How can a binder grip a surface where greasy side chains alternate with charged and polar ones? This site on bacterial 5-dehydro-4-deoxy-D-glucuronate isomerase spreads such a mixture over loops, strands and a bit of helix, and a nanobody has to cover the nonpolar parts without leaving polar groups buried and unpaired.

The target sequence is: MSPADVAPVTLGDNLTSNRRTINKYFVPDVLETCQLSMGLTELAPGNLWNTMPCHTHERRMEVYLYFNMEEDSCVFHMMGQPQETRHIVMRNEQAVISPSWSIHSGVGTKAYTFIWGMVGENQVFDDMDHVAVQDLR

The starting nanobody is: QVQLVESGGGLVQPGGSLRLSCAASRSIDSISQVGWYRQAPGKERESVASHIPGFRIAYADSVKGRFTISRDNAKNTVYLQMNSLKPEDTAVYYCTTLDFPREEQSWGQGTQVTVSS

Computed backbone of the complex, before any changes:
């Protein structure tokens, strides 16, 4: 079963390299005990950032699956506490788990696509704690 | 979606200045990306200036040093100060905002700027 009728939303700006299209999917009501939300984000050509500003999610973890990437490209997936960040180099068809305490952001060497899944007691997509770039270490 | 209304366009001579205003129907607080686009007749709409909170403001190369984007969050207003205007700046200028938490990008109806002697 697929939520194929979800309308995509295009956001961002080429000048800030965050132009992207987001498709939000939701878990059907038949799985009331499941706290899963899922979607897909496609970056427009020439755009590299999947989240700006960077953010954290209280009480929920996220899984990111990066794909539709050329063999010689990668995504630098930013993780860790805002004051002590780390980066994981992601290749095509690789996944990473971002714990609820970690910042969630990525920047690619070229445009990419990723599937995101969120699990936890706070499932409202726009419930994010943003972190300004100048506050990152 | 937020409603955006541009104003301040008009006819100006080369070398002149104009200040465009964009009033928003609700808060454009620090988490909203704001920007200005323009579209000249027969051309595609292009981004002119954009600002993500906490980042340096980005400008198209053709307007750097002449245009300045700013905002007044208390008044829910975005501005574009345009100095040293050239005939090639003639276009309809559109204000845009992106509300990150709601994942909504809104556009104004546009205001005409004509630079001609």

All structures and outcomes here are a model's predictions, untested by experiment. Residues are numbered sequentially along each chain, without an antibody scheme. Each candidate is made from the working design, the best so far.

What happens when S50K, F55V, L98I and E103Y are made together? The candidate is a far poorer predicted binder, with no reliable placement on the target. Originally, Ser50 hydrogen-bonds to target Asp13, Phe55 lies against target Met52 and Val133, and Leu98 and Glu103 meet target Leu11. Lysine could pair with aspartate but may be too long here, though no single edit can be blamed.

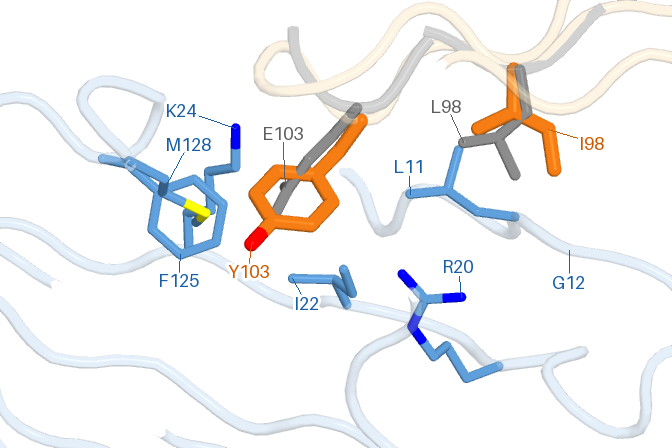
E103Y and L98I are laid onto the earlier pose near target Leu11 and Ile22, with old side chains gray, new ones orange and target residues blue. Each close-up shows one of several predicted models, with close polar atoms joined by dashes; the text counts only contacts that most of the models share.

How does the more hydrophobic set I52Y, A58M, F100V and E103F fare? By the model, it is much less likely to bind. Ile52 and Phe100 originally share target Pro53, Ala58 meets target Leu15, and Glu103 reaches target Ile22. The new side chains cannot be placed with confidence, which suggests that greasiness is no substitute for shape.

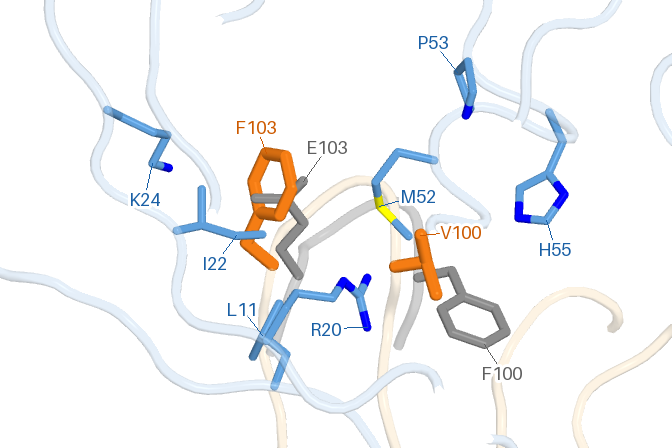
E103F and F100V appear with target Leu11, Ile22, Met52 and Pro53.

What does A58Y do alone? It makes a far poorer predicted binder, and no dependable pose remains. Alanine's methyl group, in CDR2, rests against target Leu15, and a tyrosine ring probably does not fit there in this setting.

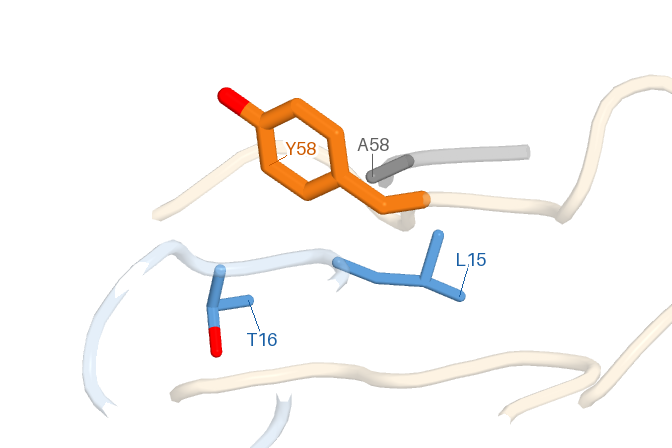
A58Y is shown beside target Leu15 and Thr16.

Where do Q33K, Y59F, L98S and R102N lead? Binding becomes far less likely in the model, which cannot settle the complex. Tyr59 and Arg102 only graze the target, whereas Gln33 in CDR1 hydrogen-bonds to target Thr16 and Asn18, and Leu98 covers target Leu11. The edits at 33 and 98 are therefore the likelier causes.

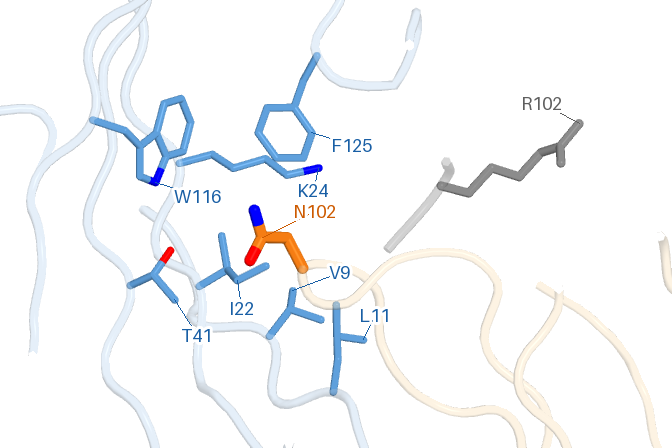
R102N is laid onto the earlier pose near target Ile22, Lys24 and Phe125.

And the aromatic pair Q33Y and E104W? This is a much poorer predicted binder, with an uncertain pose. Glu104 merely brushes target Leu11, so it has little contact to lose. Tyrosine may be unable to copy the bonds from Gln33 to target Thr16 and Asn18, although the bulky tryptophan could also interfere.

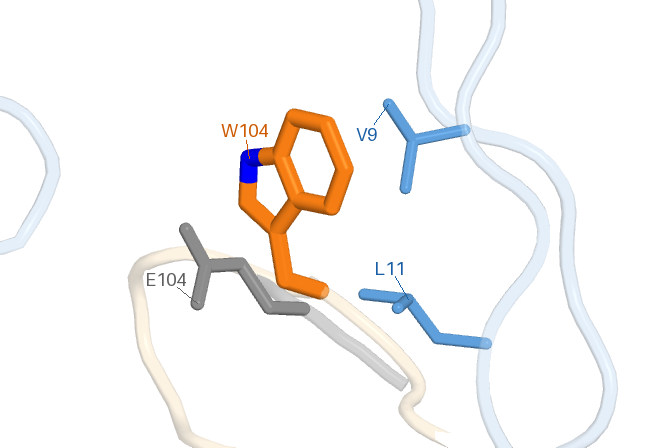
E104W is laid onto the earlier pose beside target Val9 and Leu11.

What comes of G54R in CDR2? The candidate is a better predicted binder and becomes the working design. Glycine only skims target Val133 and Gln134, while arginine lies against target Ala132 and forms a backbone-to-backbone hydrogen bond with Val133. The gain plausibly comes from a closer fit at this edge, as no salt bridge appears.

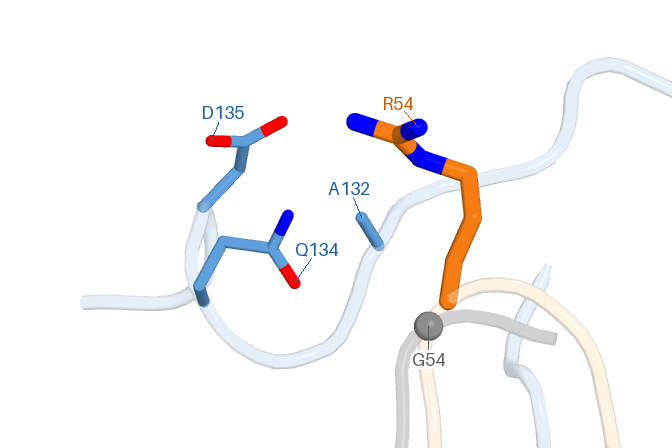
G54R is shown with target Ala132, Gln134 and Asp135.

Does S50I change the prospects? The model finds binding about as likely as before, so serine stays. Ser50 now only lightly touches target Asp13 and Thr16, whereas isoleucine presses on both and on target Leu15. However, binder Gln33 loses its hydrogen bonds to target Thr16 and Asn18, so added packing seems to offset lost polar pairing.

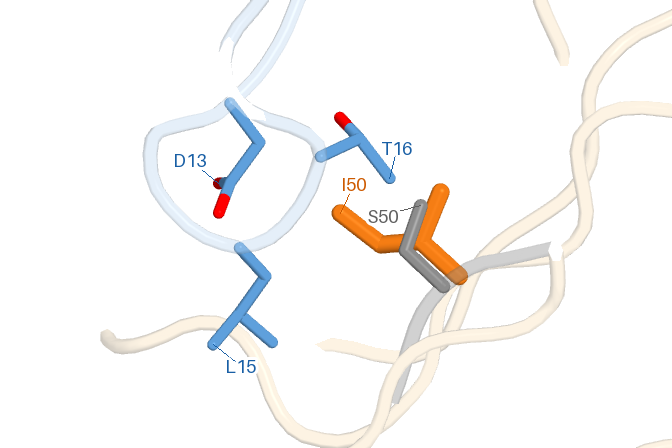
S50I appears among target Asp13, Leu15 and Thr16.

What is the effect of F55Q? It gives a poorer predicted binder. The phenylalanine ring in CDR2 spans target Trp49, Met52 and Val133, and glutamine keeps only Val133. This isolated edit suggests that the patch prefers a broad nonpolar face to a flexible amide.

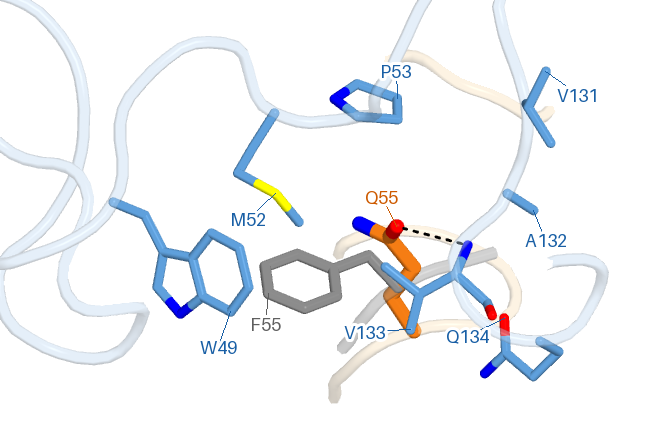
F55Q is shown with target Trp49, Met52 and Val133.

How do I31V and Q33L perform in CDR1? The candidate is far less likely to bind, by the model, and has no trustworthy pose. Ile31 contacts target Pro53 and His130, which a shorter valine may reach less well. Leucine resembles glutamine in size, but its side chain cannot hydrogen-bond to target Thr16 or Asn18. Either edit could contribute.

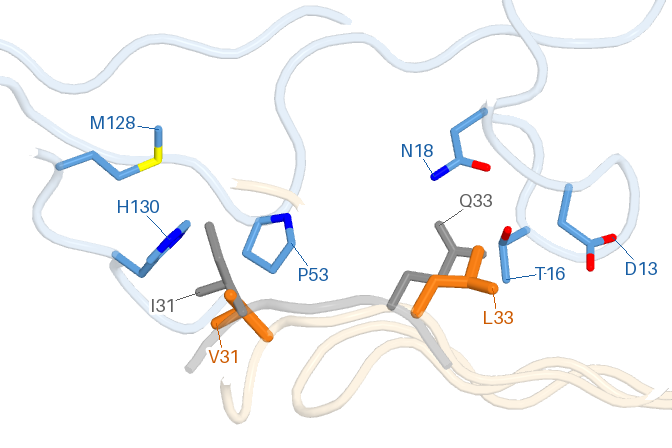
Q33L and I31V appear with target Thr16, Asn18, Pro53 and His130.

What if Q33L comes with R54M, R56S and F100Y? The result is a poorer predicted binder. This time a pose survives, showing Leu33 without the bonds to target Thr16 and Asn18. Ser56 also gives up arginine's bond to the backbone of target Thr16. Met54 keeps the backbone bond with target Val133, and Tyr100 gains contact with target His55, Met128 and His130, but these apparently do not repay the polar losses.

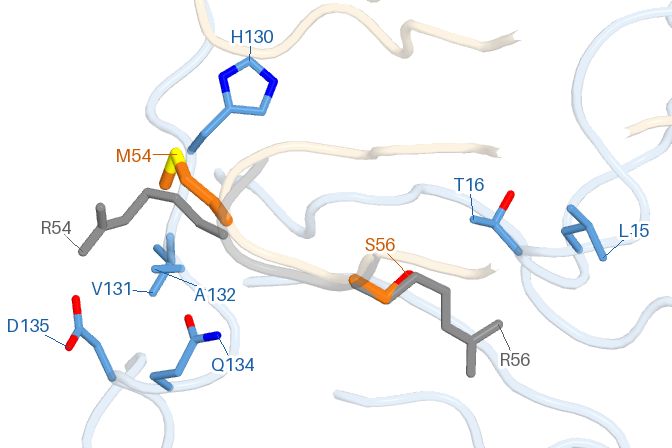
R54M and R56S are shown with target Thr16, His130 and Ala132.

What follows from R54G, a return to glycine, together with R56L? Predicted binding is about level, and the working design stands. Gly54 loses contact with target Ala132 but retains the backbone bond with Val133, so that bond needs no arginine. Leu56 still touches target Thr16 without bonding to its backbone. A new salt bridge from binder Glu103 to target Lys24 may compensate.

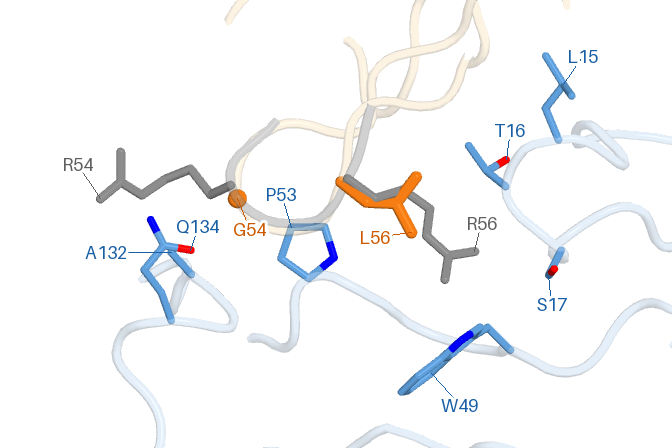
R54G and R56L appear with target Thr16, Ala132 and Gln134.

How does the model judge V34Y with A58G? It finds the candidate more likely to bind, and both edits are carried forward. Position 34 has no lasting target contact before or after, and glycine trades alanine's packing against target Leu15 for a faint touch. Elsewhere, binder Ser50 settles against target Asp13 and binder Phe55 against target Pro53. The nanobody may be seated slightly differently, but the edited residues' own contacts do not explain the gain.

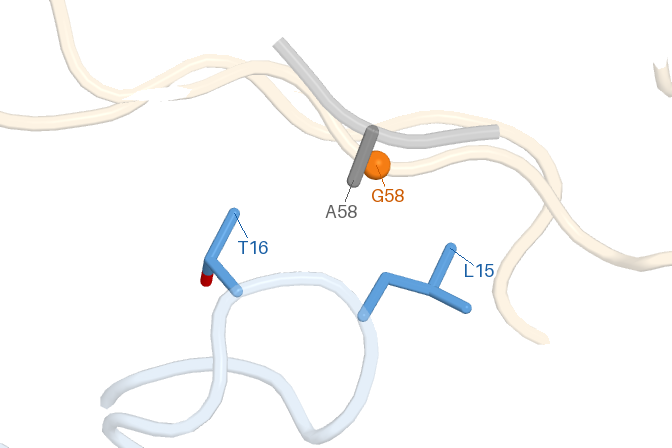
A58G is shown beside target Leu15 and Thr16.

What do Q33Y and E103W bring? They yield a far poorer predicted binder that cannot be positioned reliably. They remove both the amide that bonds to target Thr16 and Asn18 and the carboxylate that now pairs with target Lys24. Both candidates with Tyr33 have lost their pose, though each also carries a new tryptophan.

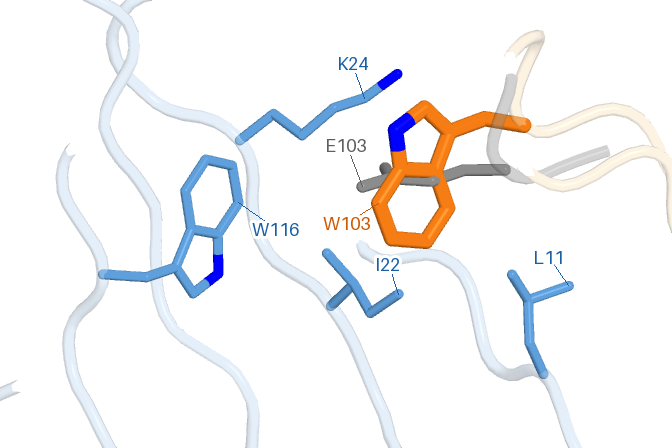
E103W is laid onto the earlier pose near target Leu11, Ile22 and Lys24.

Does S50I behave differently on this working design, paired with S30G? The candidate is about equally likely to bind in the model, and neither edit is kept. Position 30 makes no stable target contact. Ile50 again extends from target Asp13 to Leu15 and Thr16, and binder Gln33 again loses its hydrogen bonds. The repetition suggests that positions 33 and 50 compete for room along this target loop.

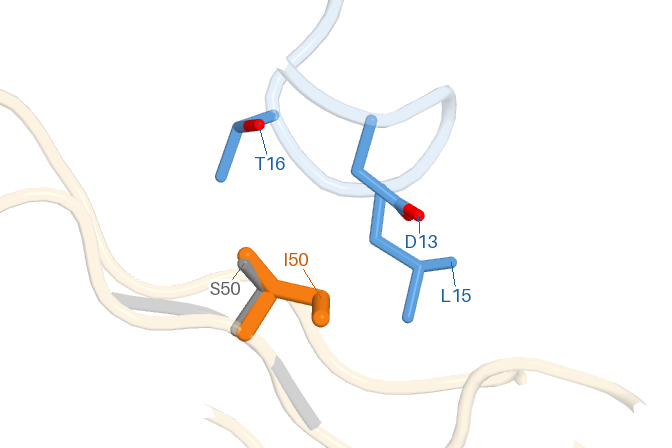
S50I is shown with target Asp13, Leu15 and Thr16.

What about R54K with the CDR3 edits L98W, P101K and E103I? This is a better predicted binder, and it becomes the working design. Lys54 keeps the contacts with target Ala132 and Val133, lies along Pro53 and His130, and bonds to the His130 backbone. Trp98 reaches beyond target Leu11 to Gly12 and Asp13.

Lys101 exchanges proline's packing against target Phe125 and Met128 for a salt bridge with Asp126. Ile103 gives up the salt bridge to target Lys24 and the contact with Leu11, nestling against Val9, Ile22 and Lys24. Each change is chemically plausible, but the credit belongs to the group.

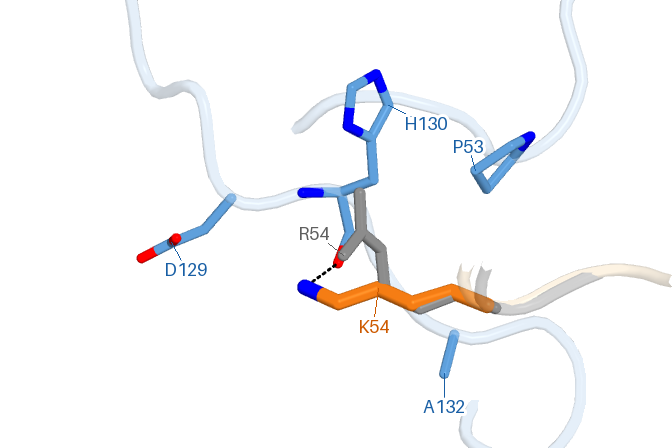
R54K appears with target Pro53, His130 and Ala132.

How do K54L and R56Y turn out? By the model, binding is less likely. Leu54 still meets target Pro53 and Ala132, and Tyr56 still meets target Thr16, but the hydrogen bonds to the target backbone at His130 and Thr16 disappear. Long, flexible donors seem to suit these spots, although the earlier Gly54 and Leu56 pair shows that they are not always required.

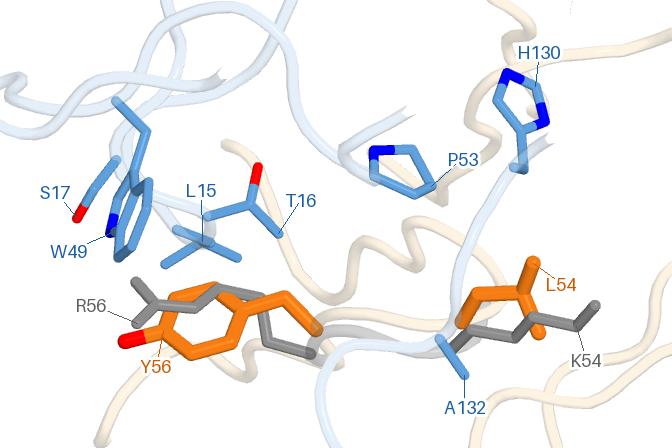
K54L and R56Y are shown with target Thr16, Pro53, His130 and Ala132.

What results from S50M, K54Y, G58W and W98S? The candidate is a poorer predicted binder. Met50 loses the hydrogen bond to target Asp13, Tyr54 loses the one to target His130, and Ser98 hardly reaches target Leu11. Trp58 lies against target Leu15 and Thr16 and bonds to the Leu15 backbone, so a large residue can fit here. It may come at a price, since binder Arg56 loses its hold on target Thr16.

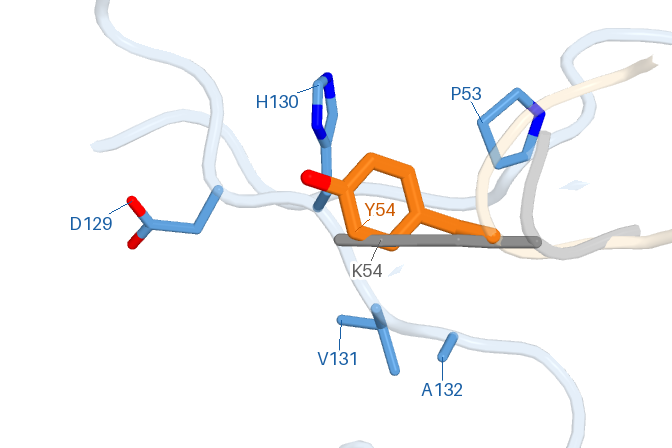
K54Y appears beside target Pro53, His130 and Ala132.

Do F100Y and R102G shift the balance? Predicted binding is essentially unchanged, and the edits are not kept. Tyr100 preserves the ring's contact with target Leu11, adds Arg20 and hydrogen-bonds to Asn18, while position 102 has no steady contact either way. Binder Tyr37 loses its bond to target Asp13, which may cancel the gain.

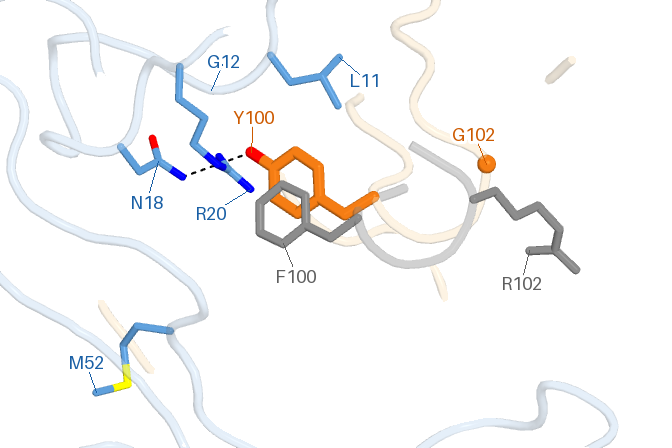
F100Y and R102G are shown with target Leu11, Asn18 and Arg20.

The best design overall carries V34Y, G54K, A58G, L98W, P101K and E103I relative to the start. It is a far better predicted binder than the starting nanobody, with moderate confidence in its modelled interface.

Its sequence is: QVQLVESGGGLVQPGGSLRLSCAASRSIDSISQYGWYRQAPGKERESVASHIPKFRIGYADSVKGRFTISRDNAKNTVYLQMNSLKPEDTAVYYCTTWDFKRIEQSWGQGTQVTVSS

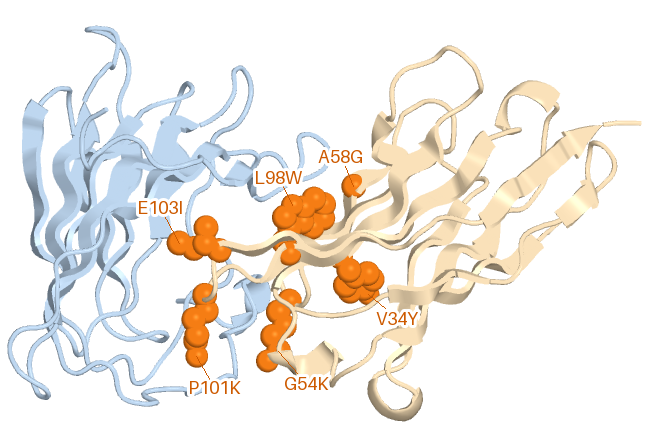
The whole final complex shows the target in pale blue and the binder in pale orange, with side chains that differ from the start as orange spheres.

The predictions favor polar partners for the target loop from Asp13 to Asn18. Binder Tyr37, Ser47 and Ser50 hydrogen-bond to target Asp13, binder Gln33 to target Thr16 and Asn18, and binder Arg56 to the target's Thr16 backbone. At binder position 54, they favor a long donor such as lysine or arginine, reaching target His130 and Ala132 while its backbone pairs with Val133.

Around these bonds, they favor well-fitted nonpolar side chains, most clearly binder Phe55 against target Trp49, Met52 and Val133. Binder Ile52 covers target Thr16, and binder Phe100 covers target Leu11. Other CDR3 choices have support only in combination: a broad Trp98 over target Leu11, a branched Ile103 by target Val9 and Ile22, and a positive Lys101 opposite target Asp126.

The predictions argue against glutamine at 55 and for keeping 58 small. They also discourage replacing Gln33 or shrinking 98 to serine, although those edits always come with others. Above all, they give no reward for trading hydrogen bonds at the target's Asp13 to Asn18 loop for extra bulk.